# A nanobody against a Schistocephalus solidus CPSF A-domain protein

The target is the cleavage/polyadenylation specificity factor A subunit N-terminal domain-containing protein of Schistocephalus solidus, possibly just one domain of it.

Target sequence: MPFRQGFIALCEESLKSFDHQGSFVSDITLSGIVHPSILTHLAVVVTDTWYVLVANRHFDGLSENSSISLHGIDGTHHSSYAMPKGAQVTAMCPSESKFGKVNETEVLTVVGSSDGVIRFLLFDLRTPSKLVRWFSV

Starting nanobody, numbered sequentially along the chain: EVQLQESGGGLVQAGGSLRLSCAASGSISDNDQMGWYRQAPGKQREVVAVIQGWDFKTYVDSVKGRFTISRDNAKNTVYLQMNSLKPEDTAVYYCNVLRDTPDFTEEWGKGTLVTVSS

Computed backbone of the complex, before any changes:
Amino acid sequence: MPFRQGFIALCEESLKSFDHQGSFVSDITLSGIVHPSILTHLAVVVTDTWYVLVANRHFDGLSENSSISLHGIDGTHHSSYAMPKGAQVTAMCPSESKFGKVNETEVLTVVGSSDGVIRFLLFDLRTPSKLVRWFSV
Amino acid sequence: EVQLQESGGGLVQAGGSLRLSCAASGSISDNDQMGWYRQAPGKQREVVAVIQGWDFKTYVDSVKGRFTISRDNAKNTVYLQMNSLKPEDTAVYYCNVLRDTPDFTEEWGKGTLVTVSS
Repeated sequence: MPFRQGFIALCEESLKSFDHQGSFVSDITLSGIVHPSILTHLAVVVTDTWYVLVANRHFDGLSENSSISLHGIDGTHHSSYAMPKGAQVTAMCPSESKFGKVNETEVLTVVGSSDGVIRFLLFDLRTPSKLVRWFSV
Repeated sequence: EVQLQESGGGLVQAGGSLRLSCAASGSISDNDQMGWYRQAPGKQREVVAVIQGWDFKTYVDSVKGRFTISRDNAKNTVYLQMNSLKPEDTAVYYCNVLRDTPDFTEEWGKGTLVTVSS
């Protein structure tokens, strides 16, 4: 996934950052996610600072589940949204345009799911752990 | 519509513990988000802890390691175990439910006062 002065690559269970010349810079350890999990989708969101949105897949002993989490570029957990039990993220596309009245302090991402519901998730960038709202069209 | 009722607040010495409970009057779906917020006098209401589904829990940094959120879906109840309490934890604590639906339906409890004395 592109990053302004480099890029971040999704490597199944981890994220790795690289500089603009492709040299490895660091591992990004994501805090606050369920382990073990497989990372399935990644997007970089740039506002006043840098964030990553990560979708994962994990088995809870009964079903395969997915969630989406927002992290700082250092991997620090900000907030999460869990898909309904057994539903998996099939697509994730953050909006670069301001759909609705989304401002600089919110990130809108469109999430496709195996339950057939398209969700427009709203993540609050300035209020860690705030509940993640969503709407549908 | 669901009504939320908090209990378990009170006066406690610094370093002590309290357990808050929030009972919902009706059914709460497994994927609804539930949380605890607090508001100290003259300050904005802030998130303390959130739980979604079966094991997604997040905490504000100031309470990590001291507070634990949990829920009992059979009882439609969310809990906040508060350990190692500090005077700065003094606030009215509110229970909150955000329905996992596309209309932003959110319900708030009336709050329970927690006072931590030095």

All structures and binding outcomes here are computed predictions, not measurements.

## The three CDRs and target Y81, H77 and L131

The first variant changes N to Y at position 31 and D to N at position 100. In the template (the best design so far, here the starting nanobody), N31 hydrogen-bonds to the backbone of target A82 and touches P84, while D100 packs and hydrogen-bonds with target Y81 and W134. The variant ranks far worse, with no reliable placement on the target. Tyrosine may crowd the backbone contact, or neutral asparagine may accept hydrogen bonds less well than aspartate.

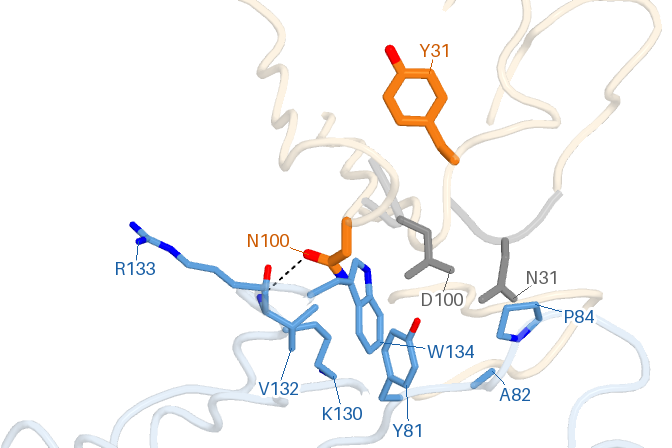
N31Y and D100N near target Y81, A82 and W134, with old side chains gray, new ones orange and target residues blue. The close-ups each come from a single predicted structure, whose polar contacts are dashed; the text goes by what most predictions agree on, which may be fewer bonds.

Next come Q to L at position 33, D to N at 55 and T to N at 58. Q33 lies against target L131 and hydrogen-bonds to the V132 backbone, D55 has no lasting contact, and T58 rests on target H77. The calculation strongly disfavors this variant and leaves its position uncertain. Leucine has no polar group to pair with backbone, which is one possible cause.

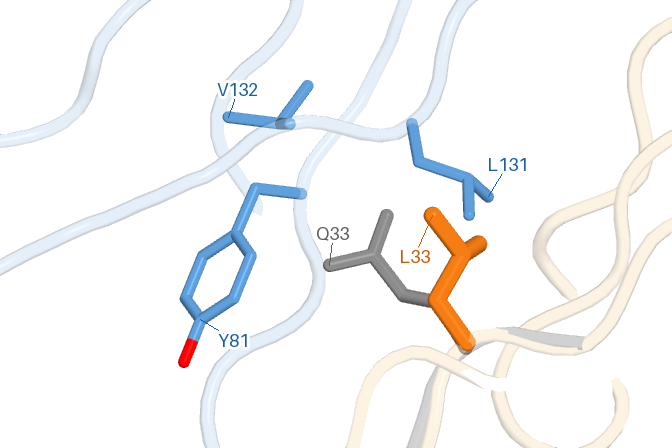
Q33L near target L131 and V132, laid onto the template's pose.

T to S at position 58 is paired with T to I at 101, changing the threonines that meet target H77 and graze W134, respectively. The pair badly underperforms in silico and yields no dependable pose. Serine lacks only a methyl group, so either that small packing surface matters or isoleucine disturbs CDR3.

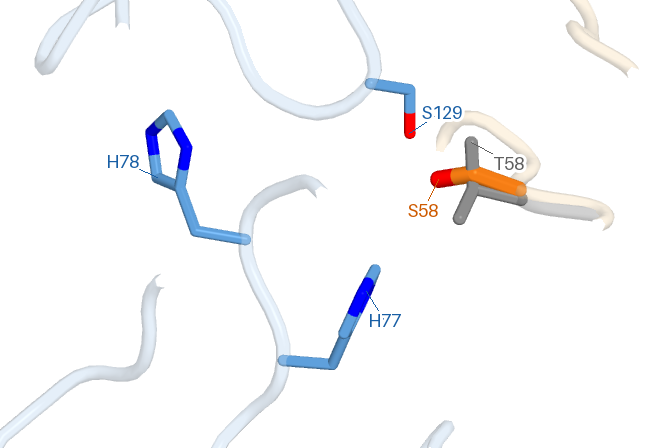
T58S near target H77 and H78, laid onto the template's pose.

Within CDR3, a variant changes L to F at position 98, D to S at 100 and F to R at 104. L98 contacts target L131 and R133, D100 bonds to Y81 and W134, and F104 covers target R133 through F135. The result is a much poorer predicted binder, without a trustworthy pose. Serine may be too short for aspartate's bonds, and the new arginine could repel target R133.

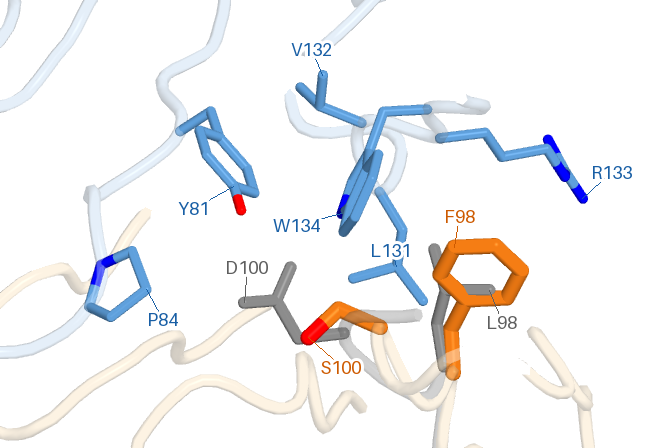
D100S and L98F near target Y81, R133 and W134, laid onto the template's pose.

L to F at position 98, beside target L131 and R133, now accompanies Y to S at 59, where tyrosine only brushes target S129. This variant ranks worse. F98 keeps leucine's partners and S59 makes no steady contact, so the contacts do little to explain the drop.

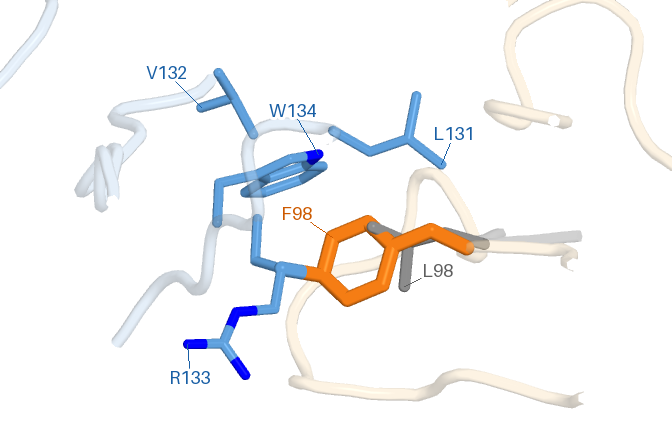
L98F beside target L131 and R133.

## CDR2 and its neighboring loops

Three CDR2 substitutions follow: D to K at position 55, T to G at 58 and Y to W at 59. D55 stays clear of the target, T58 meets its H77 and Y59 skims its S129. The variant is far inferior by the score, and its docking is unresolved. Glycine removes the side chain facing H77 and may also loosen the binder's strand.

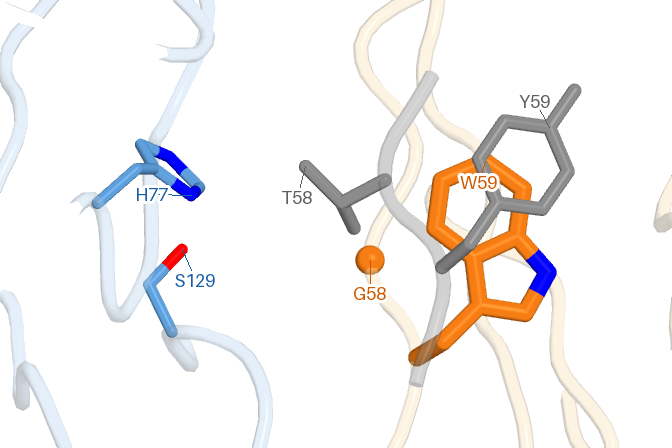
T58G and Y59W near target H77 and S129.

Another variant has W to E at position 54, D to V at 100 and T to L at 101. W54 and T101 barely reach target K85 and W134, respectively, while D100 hydrogen-bonds to Y81 and W134. It ranks much worse, and no pose is convincing. Valine's side chain cannot form those bonds, a plausible contributor.

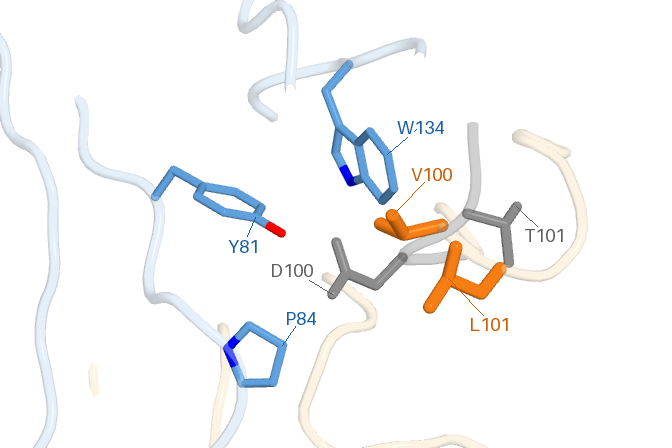
D100V and T101L near target Y81 and W134, laid onto the template's pose.

Q to M at position 33 comes with W to Q at 54. Q33 engages target L131 and the V132 backbone, whereas W54 only grazes target K85. In silico, the pair underperforms by a wide margin and cannot be placed reliably. Methionine roughly matches glutamine's length but lacks its amide, suggesting that shape alone may not suffice here.

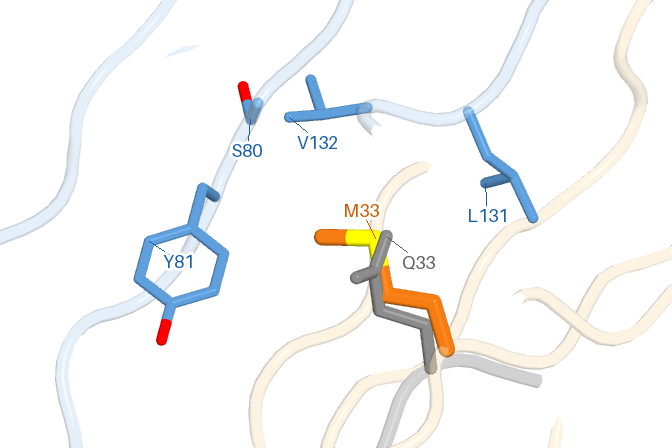
Q33M near target L131 and V132.

The next substitutions are F to Y at position 56, T to E at 58 and T to D at 101. F56 sits against target V34, S67 and A82, T58 against H77, and T101 at the edge of W134. This combination is heavily disfavored by the calculation, with an uncertain pose. An added hydroxyl and new negative charges could all be costly to shield from water.

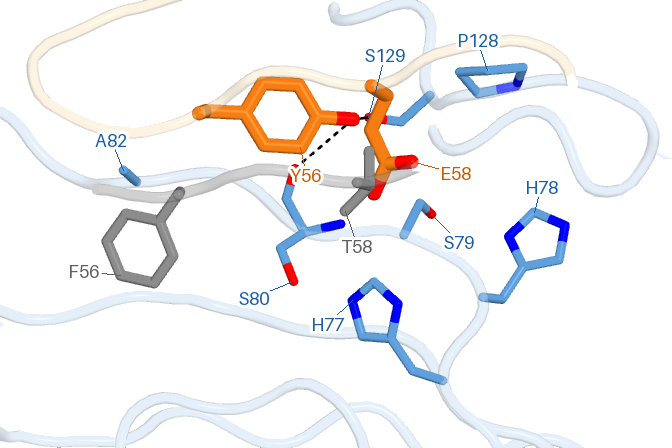
F56Y and T58E near target H77, S80 and A82.

F to Y at position 56 is then combined with M to Q at 34 and D to T at 100. F56 contacts target V34, S67 and A82, binder M34 scarcely touches target L131, and D100 bonds to Y81 and W134. The variant is a poorer predicted binder and has no dependable pose. Losing the carboxylate may contribute, as may putting a polar residue at position 34, which usually faces a nanobody's core.

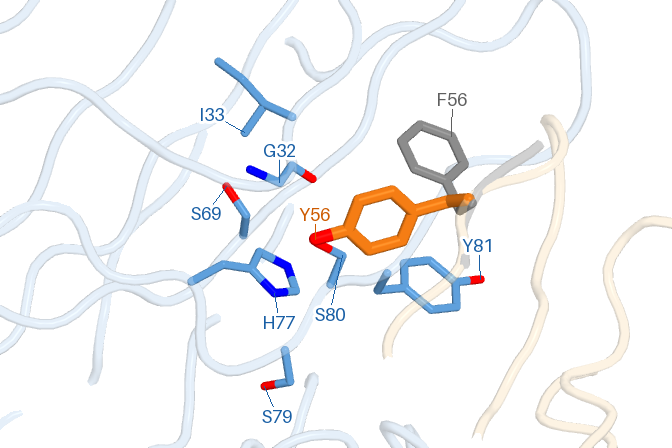
F56Y near target S80 and Y81, laid onto the template's pose.

## Around target W134

One variant changes Q to Y at position 33, P to F at 102 and F to Q at 104. Q33 bonds to the target's V132 backbone, P102 lies on its W134 and F135, and F104 spans its R133 through F135. It ranks far below the template, with its placement unresolved. Likely suspects are the missing amide at 33, the lost proline constraint and the lost ring at 104.

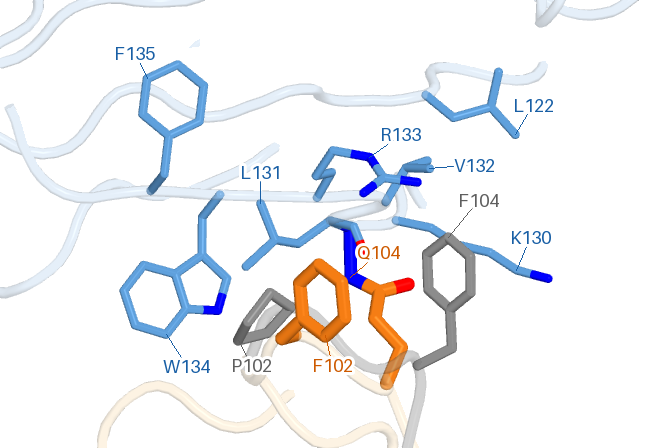
F104Q and P102F near target R133, W134 and F135.

V to L at position 50, W to Y at 54 and P to S at 102 alter residues that respectively contact target L131, graze K85 and rest on W134 and F135. By the score this variant is greatly inferior, and no reliable pose emerges. Proline rings pack well on aromatics, so serine may give up both contact surface and stiffness.

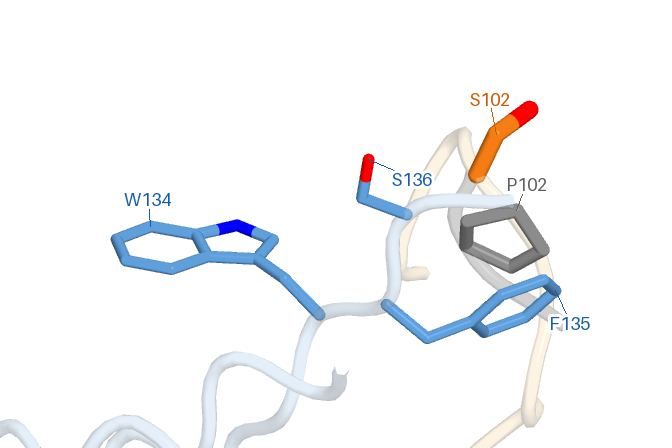
P102S near target W134 and F135.

The following variant carries D to L at position 55, L to I at 98 and D to Y at 100. D55 has no regular partner, L98 touches target L131 and R133, and D100 bonds to target Y81 and W134. It underperforms in silico, and the pose shifts. L55 reaches target V34 and A82, I98 loses contact, and Y100 packs on W134 without aspartate's hydrogen bonds. Binder N31 gains a bond to target Y81, and binder V47 and W54 gain packing, but Q33 and V50 release target L131 and Q33 loses its backbone bond. The gains apparently do not offset these losses.

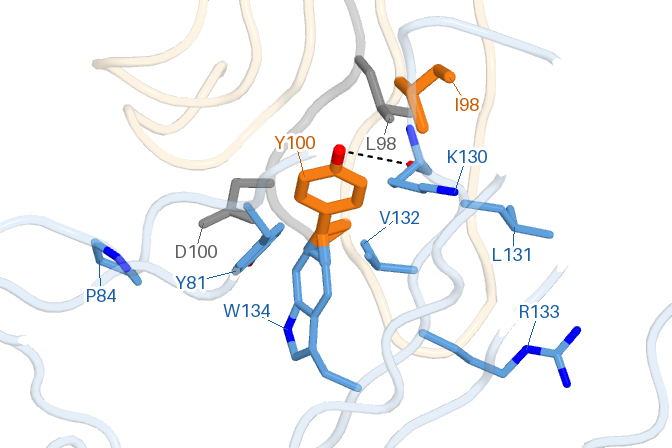
D100Y and L98I near target Y81, L131 and W134.

Y to F at position 59 joins D to P at 100. Y59 hardly touches target S129, while D100 bonds to target Y81 and W134. The calculation disfavors the pair sharply and finds no credible pose. Proline removes the carboxylate and restricts the backbone, either of which could upset CDR3.

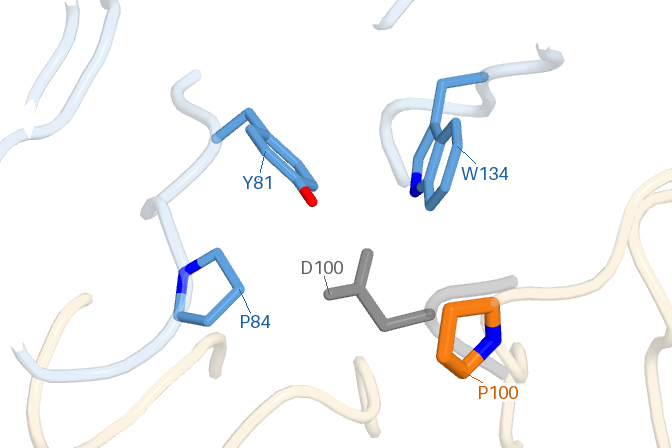
D100P near target Y81 and W134, laid onto the template's pose.

## Target L131 and the S80 to A82 strand

A CDR3 variant changes L to G at position 98, R to K at 99 and T to G at 101. L98 packs against target L131 and R133, R99 has no steady partner, and T101 brushes target W134. This variant ranks better and becomes the template, carrying all three substitutions forward. G98 and G101 only graze target L131 and W134, and K99 stays unengaged. Binder N96 now reaches target L131, while P102 leaves target F135 and F104 leaves both W134 and F135. Added contact does not explain the gain. The glycines may let the loop settle more comfortably, though no substitution is isolated.

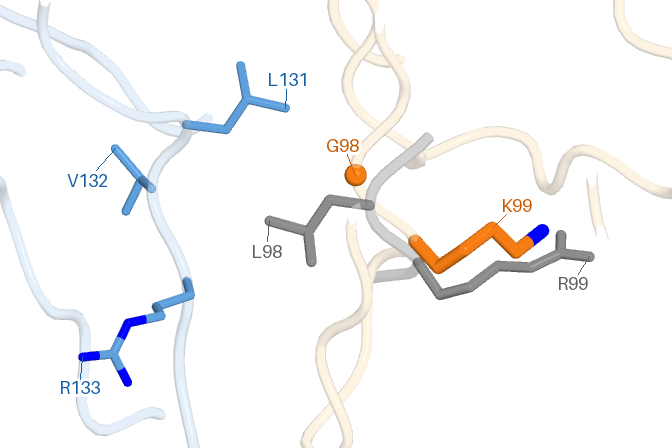
L98G and R99K near target L131 and R133.

On this template come F to L at position 56, T to I at 58 and P to L at 102. F56 touches target V34, S67, S80 and A82, T58 touches H77, and P102 touches W134. The result is a far poorer predicted binder with a shifted pose. L56 lies along target S80 through A82, I58 meets H77 and S80, and L102 barely reaches R133. Binder N31 and Q33 gain bonds to target Y81 and the S80 backbone, respectively, but N96 loses target L131 and D100 loses Y81 entirely. Replacing the proline may displace CDR3.

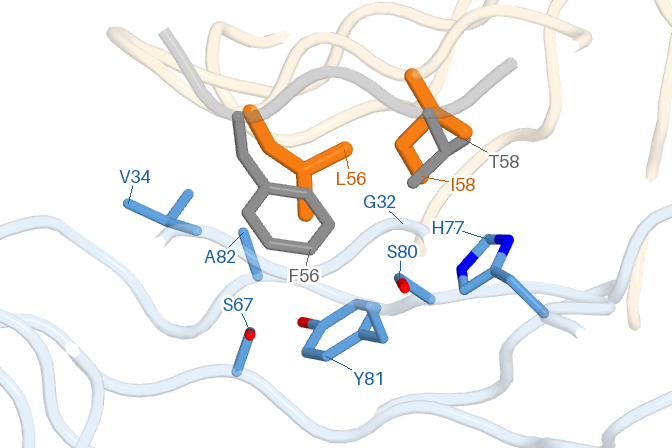
F56L and T58I near target H77, S80 and A82.

V to I at position 50, Q to Y at 52 and T to S at 58 come together. V50 contacts target L131, T58 contacts H77, and Q52 packs on target Y81 and A82 while bonding to the A82 backbone. The variant falls far behind by the score and lacks a reliable pose. Tyrosine probably cannot reproduce the amide's backbone bond in the same space.

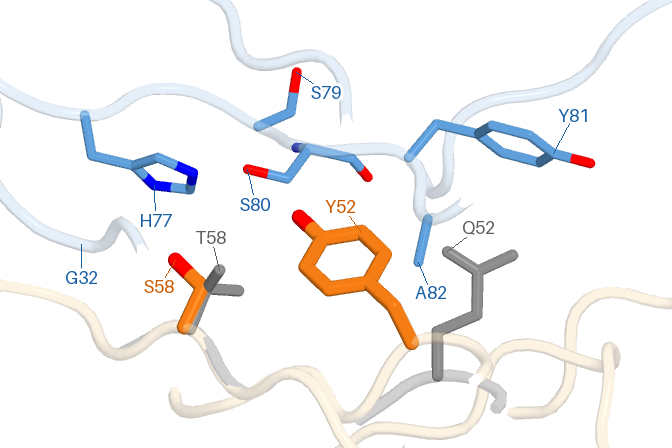
Q52Y and T58S near target H77, Y81 and A82, laid onto the template's pose.

W to Q at position 54 is paired with F to L at 56. W54 skims target K85, and F56 contacts target V34, S67, S80 and A82. The pair outperforms the template in silico, and both substitutions are kept. Q54 has no lasting contact, while L56 trades target V34 and S67 for Y81. Leucine may fit this strand better, and glutamine may better suit a position largely off the interface. Both appeared in much poorer variants, so those losses may stem from the accompanying substitutions.

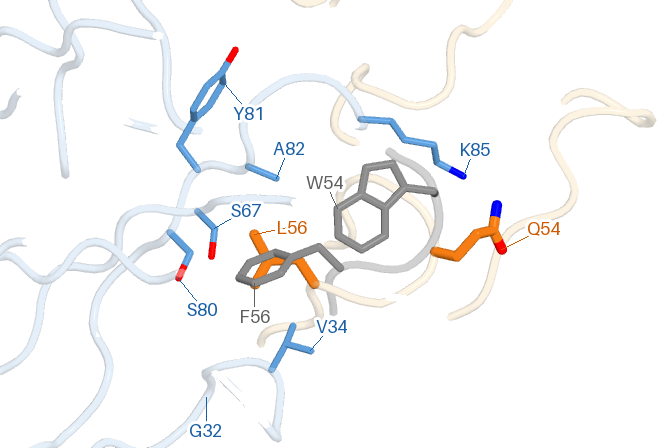
F56L and W54Q near target S80, Y81, A82 and K85.

## The whole interface

The best design overall carries W54Q, F56L, L98G, R99K and T101G. It ranks far better than the start, with a moderately confident predicted interface.

Final sequence: EVQLQESGGGLVQAGGSLRLSCAASGSISDNDQMGWYRQAPGKQREVVAVIQGQDLKTYVDSVKGRFTISRDNAKNTVYLQMNSLKPEDTAVYYCNVGKDGPDFTEEWGKGTLVTVSS

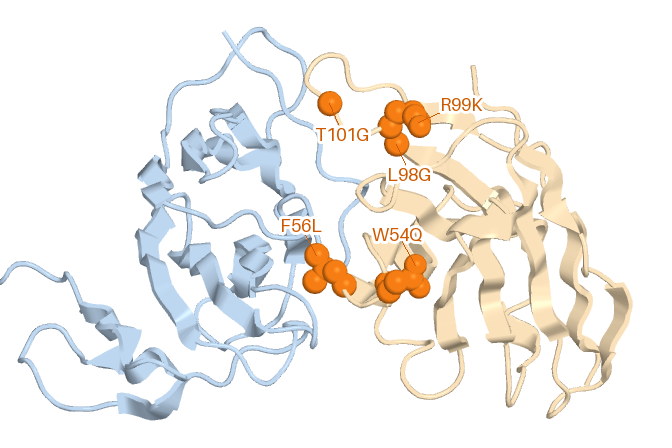
The final complex, with the target pale blue, the binder pale orange and side chains that differ from the start as orange spheres.

The predictions favor a binder that engages both the target's S80 to A82 strand and its P128 to W134 loop. Amides at binder N31, Q52 and Q33 hydrogen-bond to exposed target backbone, the first two at A82 and the last at V132. Binder D100 supplies a short carboxylate for target Y81 and W134.

Compact side chains provide much of the packing: binder L56 along the strand, V50 on target L131, T58 on H77 and P128, and framework V47 and V60 near P128. In CDR3, the P102 ring rests on target W134, aromatic F104 on R133, and E106 on L131. Glycines at 98 and 101 and a polar residue at 54 are favored in the combinations tried.

The calculations argue against replacing binder Q33, T58, D100 or P102, or enlarging V50. Every variant that does so ranks worse, although each also carries other substitutions. They likewise discourage gaining hydrophobic contact at the expense of the hydrogen bonds to target V132, Y81 and W134.